Editing a nanobody against a lipocalin-like protein

The starting design was a 113-residue nanobody, set against a lipocalin-like domain-containing protein from a Saprospirales bacterium. It sat with its three binding loops, the CDRs, and part of its framework across the target's strands and loops.

Target sequence: MFASCGDDTEDCSAGLYGDDCENRLQDLYIGTWSGDDCDGDPYSIVISGGDTAEDIVILNGGLEIQGKATSQTMFDIPTQTLTEPVFQLEVTIVGDGTLLEDGTISFTATVTSAFGGGTCTNIMTKQ

Starting nanobody: EVQLVESGGGVVQPGGSLRLSCVASRITYPPLNMAWYRQTPGNQRDWLATIDSIGSTLYADSVKGRFTVSRDNAKNTVYLQMNSLRPEDTALYYCRDKIFDYWGQGTLVTVSS

Modelled complex:
């Protein structure tokens, strides 16, 4: 009566899913993703696993952006301030991603800094 | 206020080489993500290459193996080394700061025999 983990995904520990709670949400997103940026130029990111089954790290241009896989189709990038390692520029990032039925991710991020910012949505394909 | 200034364009024979420079002047911020484009009359600008702050690069297929983008962060300068130039490389060449959307004025490269 208390070993129901694996019977229903809402019963699994955070970041786990499937009948046996053996599947990690982060694994749905880990990989190298490519697409075009908002200017139409080639762009890629690497998503790696974070400390827990729901955590992801998005690697972009020396930034390690912390994210959380919230479901089998979505991840969040909570508002965070990061320091770019080469020039020590502070940037604030917030965003989210949606894994679409065709296997692509719709990734939206808002980036701000002392020098400007913007919001961009990219469609990314796993390599 | 930041200005980007390209230089190094000129007239060169087919098979020749040129090195373009893009200097970021009056800098109040670092040139994080820089790109090179070119444009011929009556056409849209074509992306050629991108270089990020840590030196990672991407190239358009049309120039891969012939063009090399590099940067010297101490000089706030990005370079485009163009080798094995062809008449179809004749264009106005621009650098751009992709983060803050600043463009240089362009430098003309003419490849003719």
């Amino acid at each position: 009566m208390f070993a129901s983990c694996g019977d229903d995904t809402e019963d699994c520990s955070a970041g786990l899913y499937g009948d046996d709670c053996e599947n990690r949400l982060q694994d749905l997103y880990i990989g190298t993703w490519s697409g075009d940026d908002c200017d139409g130029d080639p762009y890629s990111i690497v998503i790696s696993g974070g400390d827990t089954a729901e955590d992801i790290v998005i690697l972009n241009g020396g930034l390690e952006i912390q994210g959380k896989a919230t479901s089998q189709t979505m991840f969040d990038i909570p508002t965070q301030t990061l320091t770019e390692p080469v020039f020590q520029l502070e940037v604030t990032i917030v965003g989210d991603g949606t894994l679409l039925e065709d296997g692509t991710i719709s990734f939206t991020a808002t980036v701000t800094s002392a020098f400007g910012g913007g919001t961009c949505t990219n469609i990314m394909t796993k390599q | 206020e930041v200005q980007l200034v390209e230089s190094g364009g000129g007239v060169v024979q087919p098979g020749g080489s040129l090195r373009l420079s893009c200097v970021a002047s009056r800098i109040t911020y670092p040139p994080l993500n820089m790109a090179w484009y070119r444009q011929t009359p009556g056409n849209q600008r074509d992306w050629l290459a991108t270089i990020d702050s840590i030196g990672s690069t991407l190239y358009a297929d049309s120039v891969k193996g012939r063009f090399t983008v590099s940067r010297d962060n101490a000089k706030n300068t990005v370079y485009l080394q163009m080798n094995s130039l062809r008449p179809e490389d004749t264009a106005l060449y621009y650098c751009r700061d992709k983060i803050f959307d600043y463009w240089g004025q362009g430098t003309l490269v003419t490849v003719s025999s």

All structures and binding effects here were computed, not measured in a laboratory. Numbering runs sequentially along each chain, without an antibody scheme.

In CDR3, the nanobody's R96 formed a salt bridge with target D39, and K98 with target D37, D39 and D41. Framework Y37 hydrogen-bonded to that same D41, while W47 and CDR2's L58 lay against target P42. CDR1 residues 29 to 32 gathered around the target's F87 and F115, with CDR3's F100 also on F115. In CDR2, S53 hydrogen-bonded to target E84.

A script chose the edits, all in the nanobody. Each mutant was made from, and compared with, the best design so far, called the parent sequence.

The first mutant combined L58->F in CDR2 with R96->K in CDR3, and computed binding went down. L58 had rested on target P42, and R96 had paired with target D39. Lysine keeps the charge but has less reach, while phenylalanine is bulkier than leucine. The mutant could not be placed confidently on the target, so either edit may have been responsible.

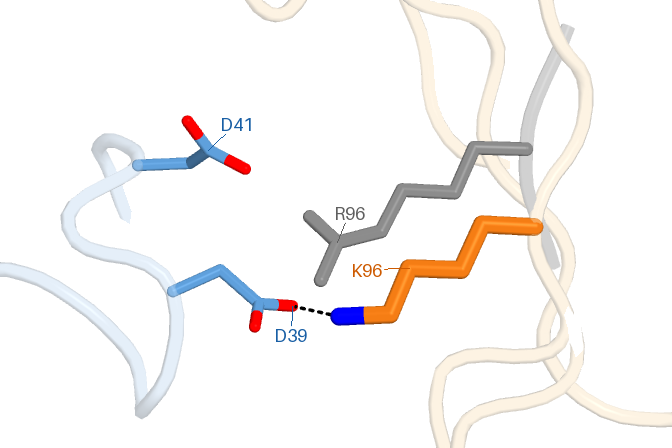
R96->K near target D39 and D41, with the old side chain gray, the new one orange and target residues blue. The close-ups each come from a single predicted structure, whose polar contacts are dashed; the text goes by what most predictions agree on, which may be fewer bonds.

With Y29->V and L32->P, both in CDR1, the nanobody was predicted to bind more weakly. Y29 had leaned on target F115, and L32 on target E84 and F87. No dependable pose emerged, though both replacements offer less surface for packing, and proline also constrains the backbone.

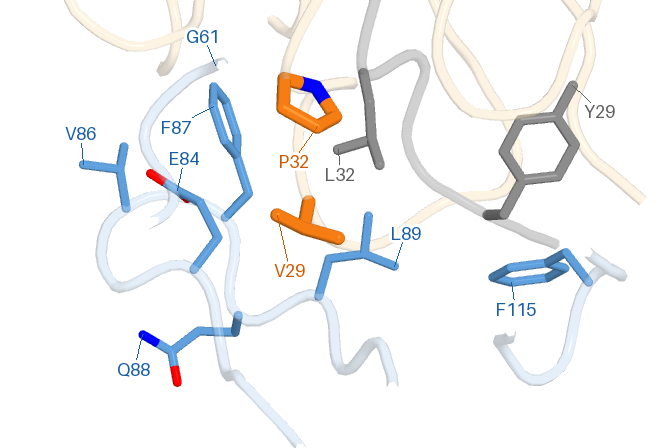
Y29->V and L32->P near target E84, F87, L89 and F115.

Pairing D52->N in CDR2 with F100->W in CDR3 lowered computed binding. D52 had only grazed target G61, whereas F100 had covered target F115 and G116. The larger indole ring may have been hard to accommodate, but the pose was uncertain and a charge had been removed too.

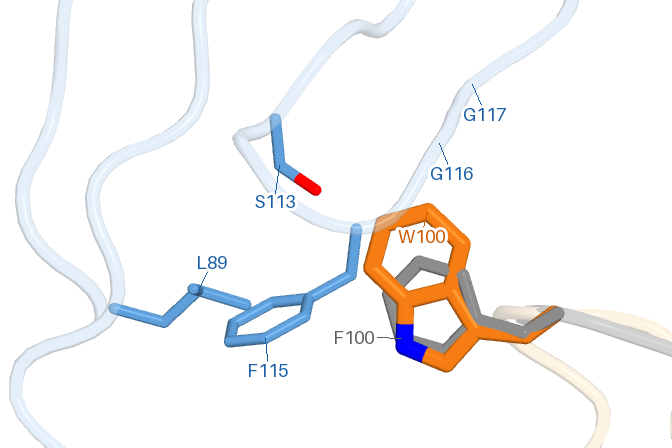
F100->W, overlaid on the parent's pose, near target S113, F115 and G116.

The next mutant carried I99->F in CDR3, and computed binding went up. Isoleucine had made no consistent contact, but phenylalanine reached V111 on a target strand. The longer side chain probably helped by covering nonpolar surface that had gone unused. This mutant became the parent sequence.

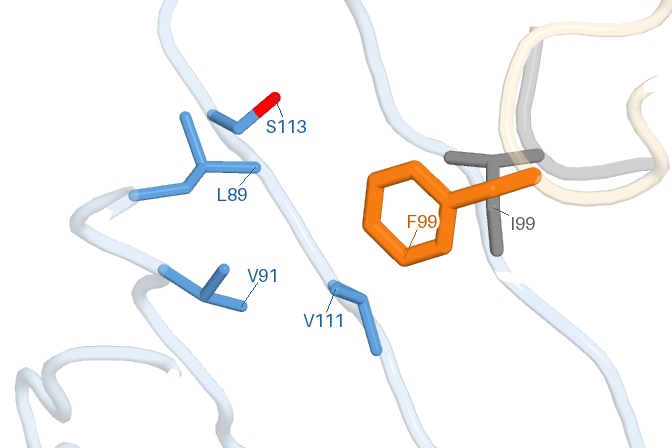
I99->F near target L89, V91 and V111.

L32->R in CDR1 together with K98->H in CDR3 was predicted to bind much more weakly. In the parent, L32 nestled against target E84, F87 and L89, and K98 paired with target D37 and D41. The new arrangement was unresolved, but arginine brings charge to a largely oily spot, and histidine, shorter and mostly neutral, is a poor substitute for lysine among aspartates.

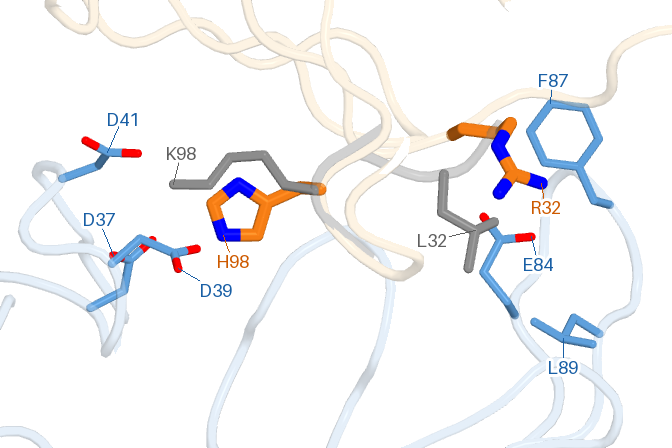
L32->R and K98->H, overlaid on the parent's pose, near target D37, D41, E84 and F87.

Computed binding fell sharply with L32->M and R96->Y, and no reliable pose was found. Methionine preserves the oily character that L32 presented to target F87 and L89, whereas tyrosine cannot reproduce R96's salt bridge to target D39. The lost charge is the likelier cause, although the edits were not separated.

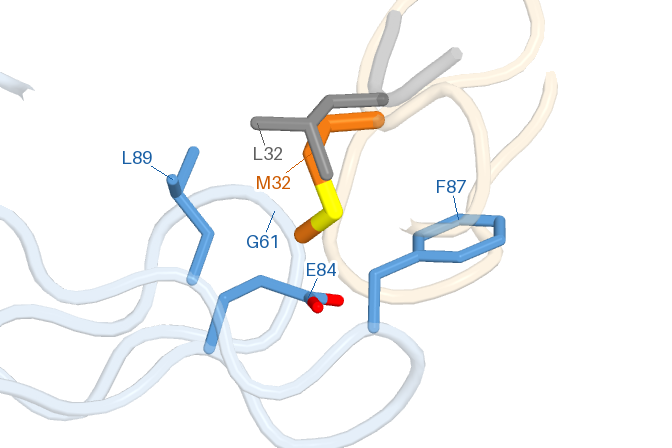
L32->M, overlaid on the parent's pose, near target E84, F87 and L89.

S53->D, alone in CDR2, sent computed binding far down. Serine had hydrogen-bonded to target E84 and touched target V86 and F87. Aspartate normally cannot donate that bond and carries the same charge as glutamate. That may have mattered in this parent, but without a trustworthy pose it remained a guess.

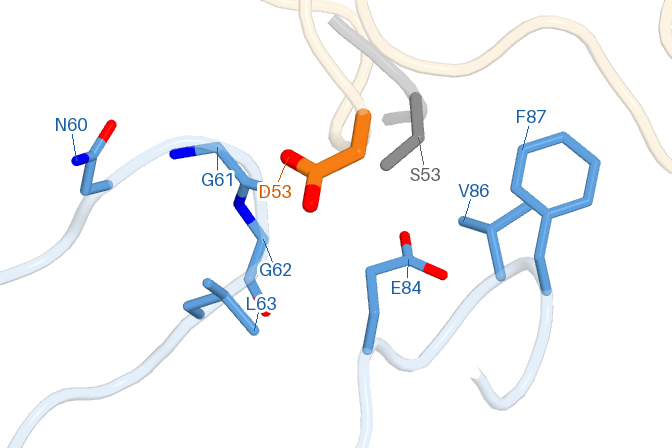
S53->D, overlaid on the parent's pose, near target G61, E84, V86 and F87.

A mutant with L32->R and L58->Y was predicted to bind far more weakly. It gave up one leucine beside target F87 and L89 and another on target P42, and its position on the target was unclear. Both mutants with arginine at 32 had now fared badly, though each carried another edit.

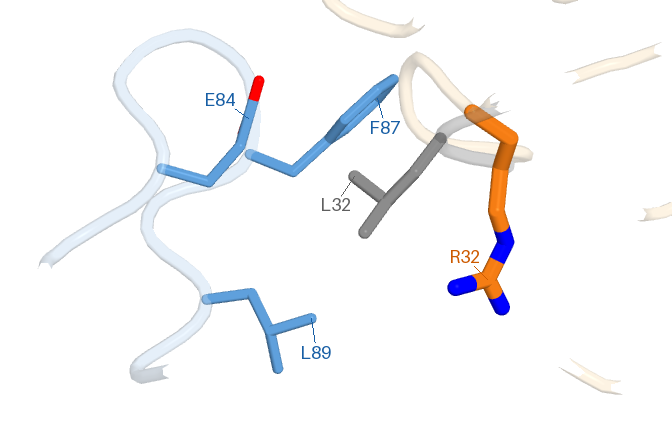
L32->R, overlaid on the parent's pose, near target E84, F87 and L89.

Combining P30->F in CDR1 with D101->S in CDR3 brought a large drop in computed binding. P30 had been tucked against target F87, L89 and F115, while D101 had no lasting contact. Exchanging a compact, rigid proline for a bulky ring may have disturbed the loop, though no convincing pose was available to show it.

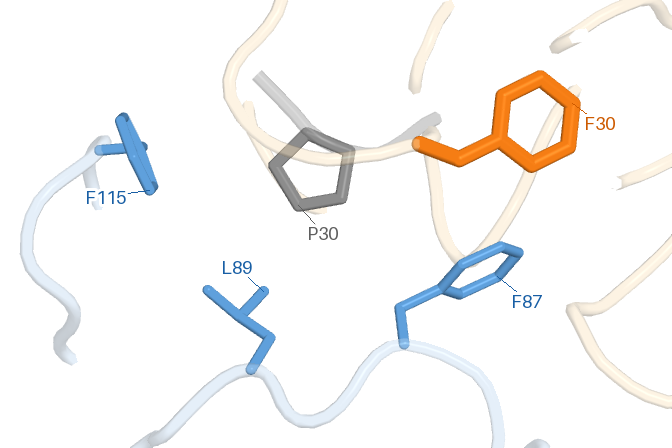
P30->F near target F87, L89 and F115.

With L58->R and R96->T, computed binding went down steeply. The leucine on target P42 became charged, and the arginine at target D39 became short and neutral. Docking was again uncertain, but a positive charge added elsewhere on this acidic target evidently did not make up for the changes.

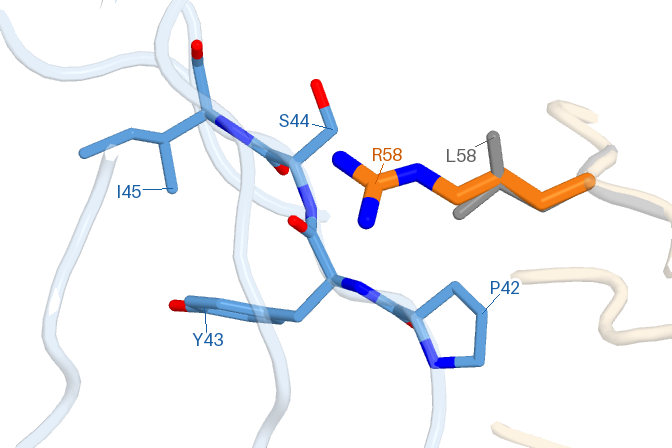
L58->R, overlaid on the parent's pose, near target P42, Y43 and S44.

The CDR3 pair K98->Y and F99->W was predicted to bind much more weakly. Tyrosine removed the charge facing target D37 and D41, and tryptophan enlarged the ring that had met target V111. With no well-defined pose, lost salt bridges and crowding were both plausible explanations.

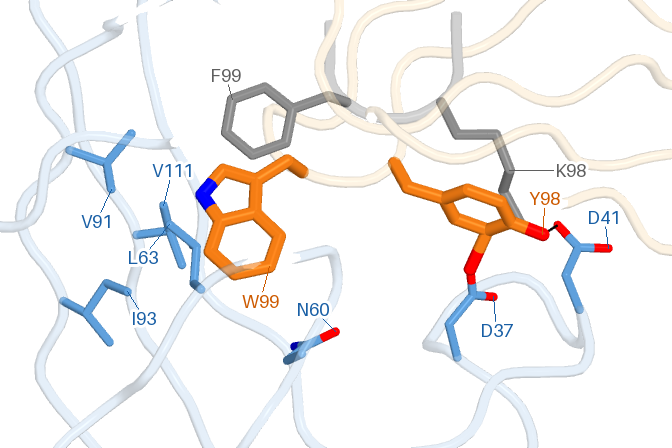
K98->Y and F99->W near target D37, D41, V91 and V111.

P31->M in CDR1 with F100->L in CDR3 raised computed binding by a large margin. P31 had pressed on target F87, which methionine only brushed. F100 had touched just target F115 in this parent, and leucine met G116 as well. Leucine may have fitted that loop better, or losing a proline may have let CDR1 relax, but these modest contact changes did not explain so large a gain. Both edits entered the parent sequence.

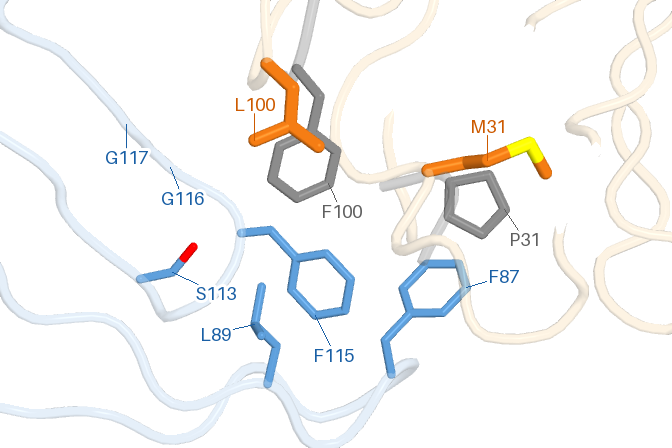
P31->M and F100->L near target F87, L89, F115 and G116.

The mutant with S53->R and L100->E was predicted to bind more weakly. Arginine kept the hydrogen bond that serine now made to the backbone of target G61 and formed a salt bridge with target E84, but lost target F87. Glutamate stayed on target F115 and left G116. Elsewhere, binder R96 and F99 gained some packing while P30, L32 and D52 lost some. Those losses, or an acid against an aromatic ring, may have outweighed the new salt bridge.

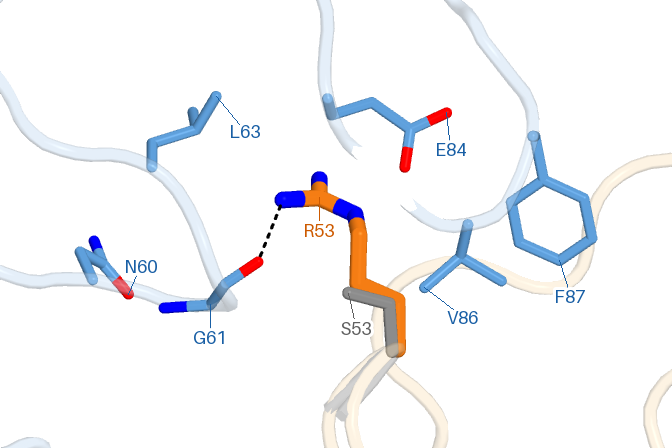
S53->R near target G61, E84, V86 and F87.

Computed binding went down with I54->V in CDR2. Isoleucine had spanned target G61 and G62, while valine, one carbon smaller, reached only G61. Glycines leave their backbone exposed for close packing, and the extra carbon probably helped to cover it.

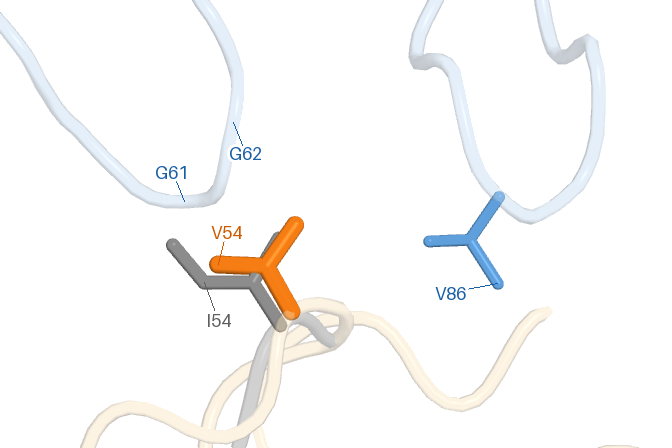
I54->V near target G61, G62 and V86.

L58->M left computed binding about the same. Leucine had touched target P42 and Y43 in this parent, and methionine retained only P42. A nonpolar side chain of similar size seemed sufficient, and the parent sequence kept its leucine.

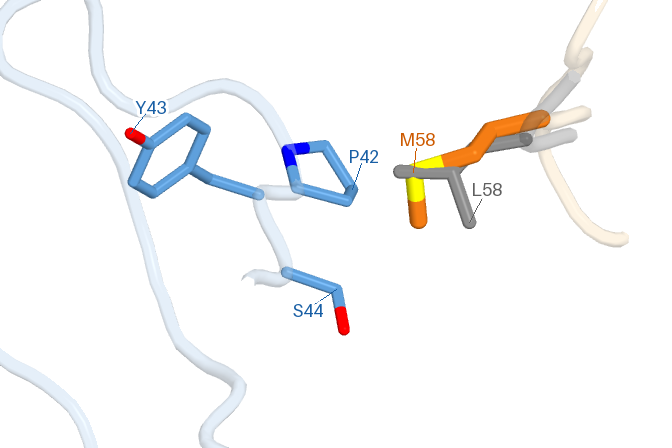
L58->M near target P42, Y43 and S44.

R96->S on its own was predicted to bind far more weakly. Serine made no stable contact, so the salt bridge to target D39 disappeared. The binder's D101 now lay close to that aspartate, negative against negative, and binder D52 slipped off target G61. This isolated the importance of R96, which likely both attracted D39 and offset the neighbouring acid.

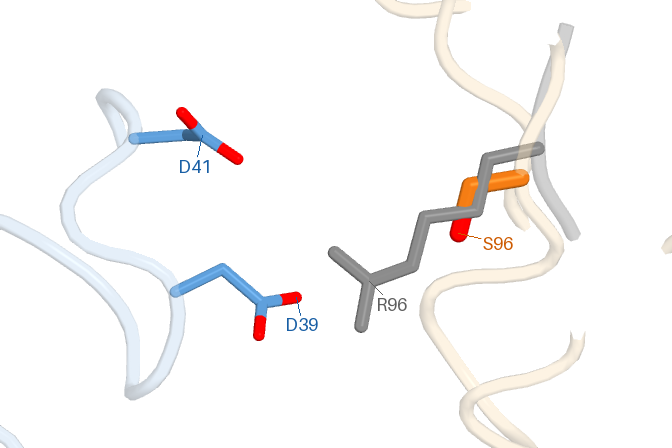
R96->S near target D39 and D41.

D52->T with S53->Y, side by side in CDR2, cut computed binding severely. D52 had rested on target G61, and S53 had hydrogen-bonded to target G61 and E84. A tyrosine ring may have been too large for the space, but the mutant had no credible pose and the threonine could have contributed.

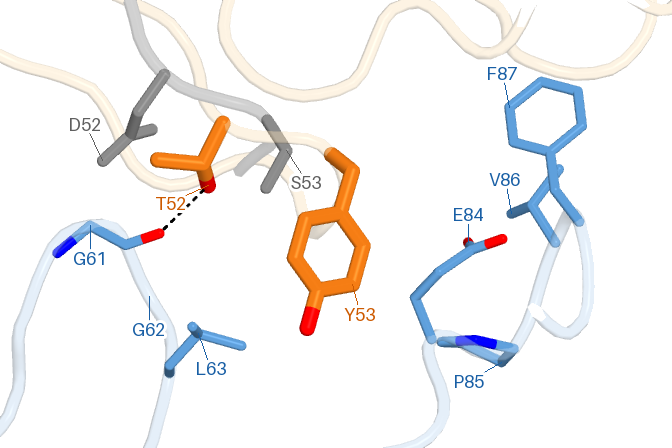
D52->T and S53->Y near target G61, E84, V86 and F87.

The nanobody carrying F99->Y and L100->F was predicted to bind more weakly. Tyrosine held target V111 but lost the contact F99 had with target G117. Phenylalanine at 100 touched target F115 and G116 just as leucine had, and binder Y29 picked up F115. The added hydroxyl may have suited its surroundings poorly, or leucine may have fitted better in ways the contacts did not reveal.

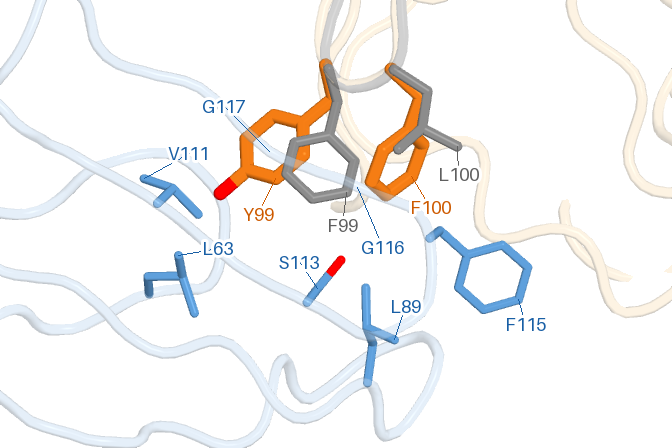
F99->Y and L100->F near target V111, F115, G116 and G117.

With T28->N in CDR1 and S53->D in CDR2, computed binding went up, and this mutant became the parent sequence. Residue 28 only skimmed target F115 before and after. Aspartate gave up serine's hydrogen bonds to target G61 and E84 and its packing on V86 and F87. It instead lay against G61 and E84, despite the latter's like charge, and hydrogen-bonded to the backbone of target G62. Binder D52 lost target G61, and I54 lost G62.

The new backbone bond may have helped, but the contacts did not clearly account for the gain. S53->D had sharply lowered computed binding in an earlier parent, so its effect apparently depended on the accompanying residues at 28, 31 or 100.

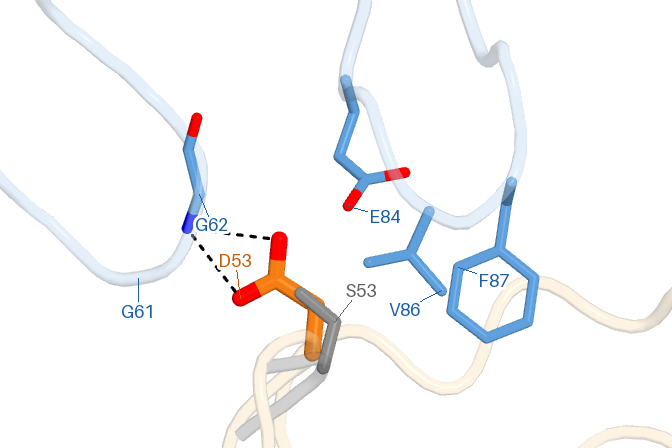
S53->D near target G61, G62, E84 and F87.

That mutant was the best design overall, carrying T28->N, P31->M, S53->D, I99->F and F100->L. It was predicted to bind far more tightly than the start, with a confidently modelled interface.

Final nanobody: EVQLVESGGGVVQPGGSLRLSCVASRINYPMLNMAWYRQTPGNQRDWLATIDDIGSTLYADSVKGRFTVSRDNAKNTVYLQMNSLRPEDTALYYCRDKFLDYWGQGTLVTVSS

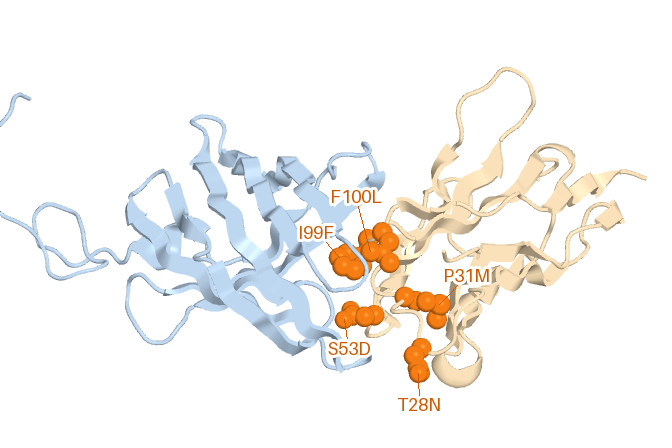
The whole final complex, with the target pale blue, the nanobody pale orange and side chains that differ from the start as orange spheres.

Against this target, the predictions favored long, positive side chains facing its D37, D39 and D41. Binder R96 had the most direct support, and every mutant lacking R96 or K98 lost computed binding. Framework Y37 and W47 backed up this region but were never edited.

Around the target's F87, L89, V111 and F115, the predictions favored nonpolar side chains of the appropriate size: binder P30, L32, F99 and L100, the last gained together with M31. They also preferred isoleucine to valine at binder 54, beside target G61, and accepted leucine or methionine at 58, over target P42. Binder 53 did best with a small polar residue, with aspartate succeeding in only one background.

The modelled results argued against neutralizing 96 or 98, putting charges at 32, 58 or 100, and adding bulk at 30, 53 or 100, or beyond phenylalanine at 99. Most of those warnings came from paired edits, so they are less certain than the case for keeping R96.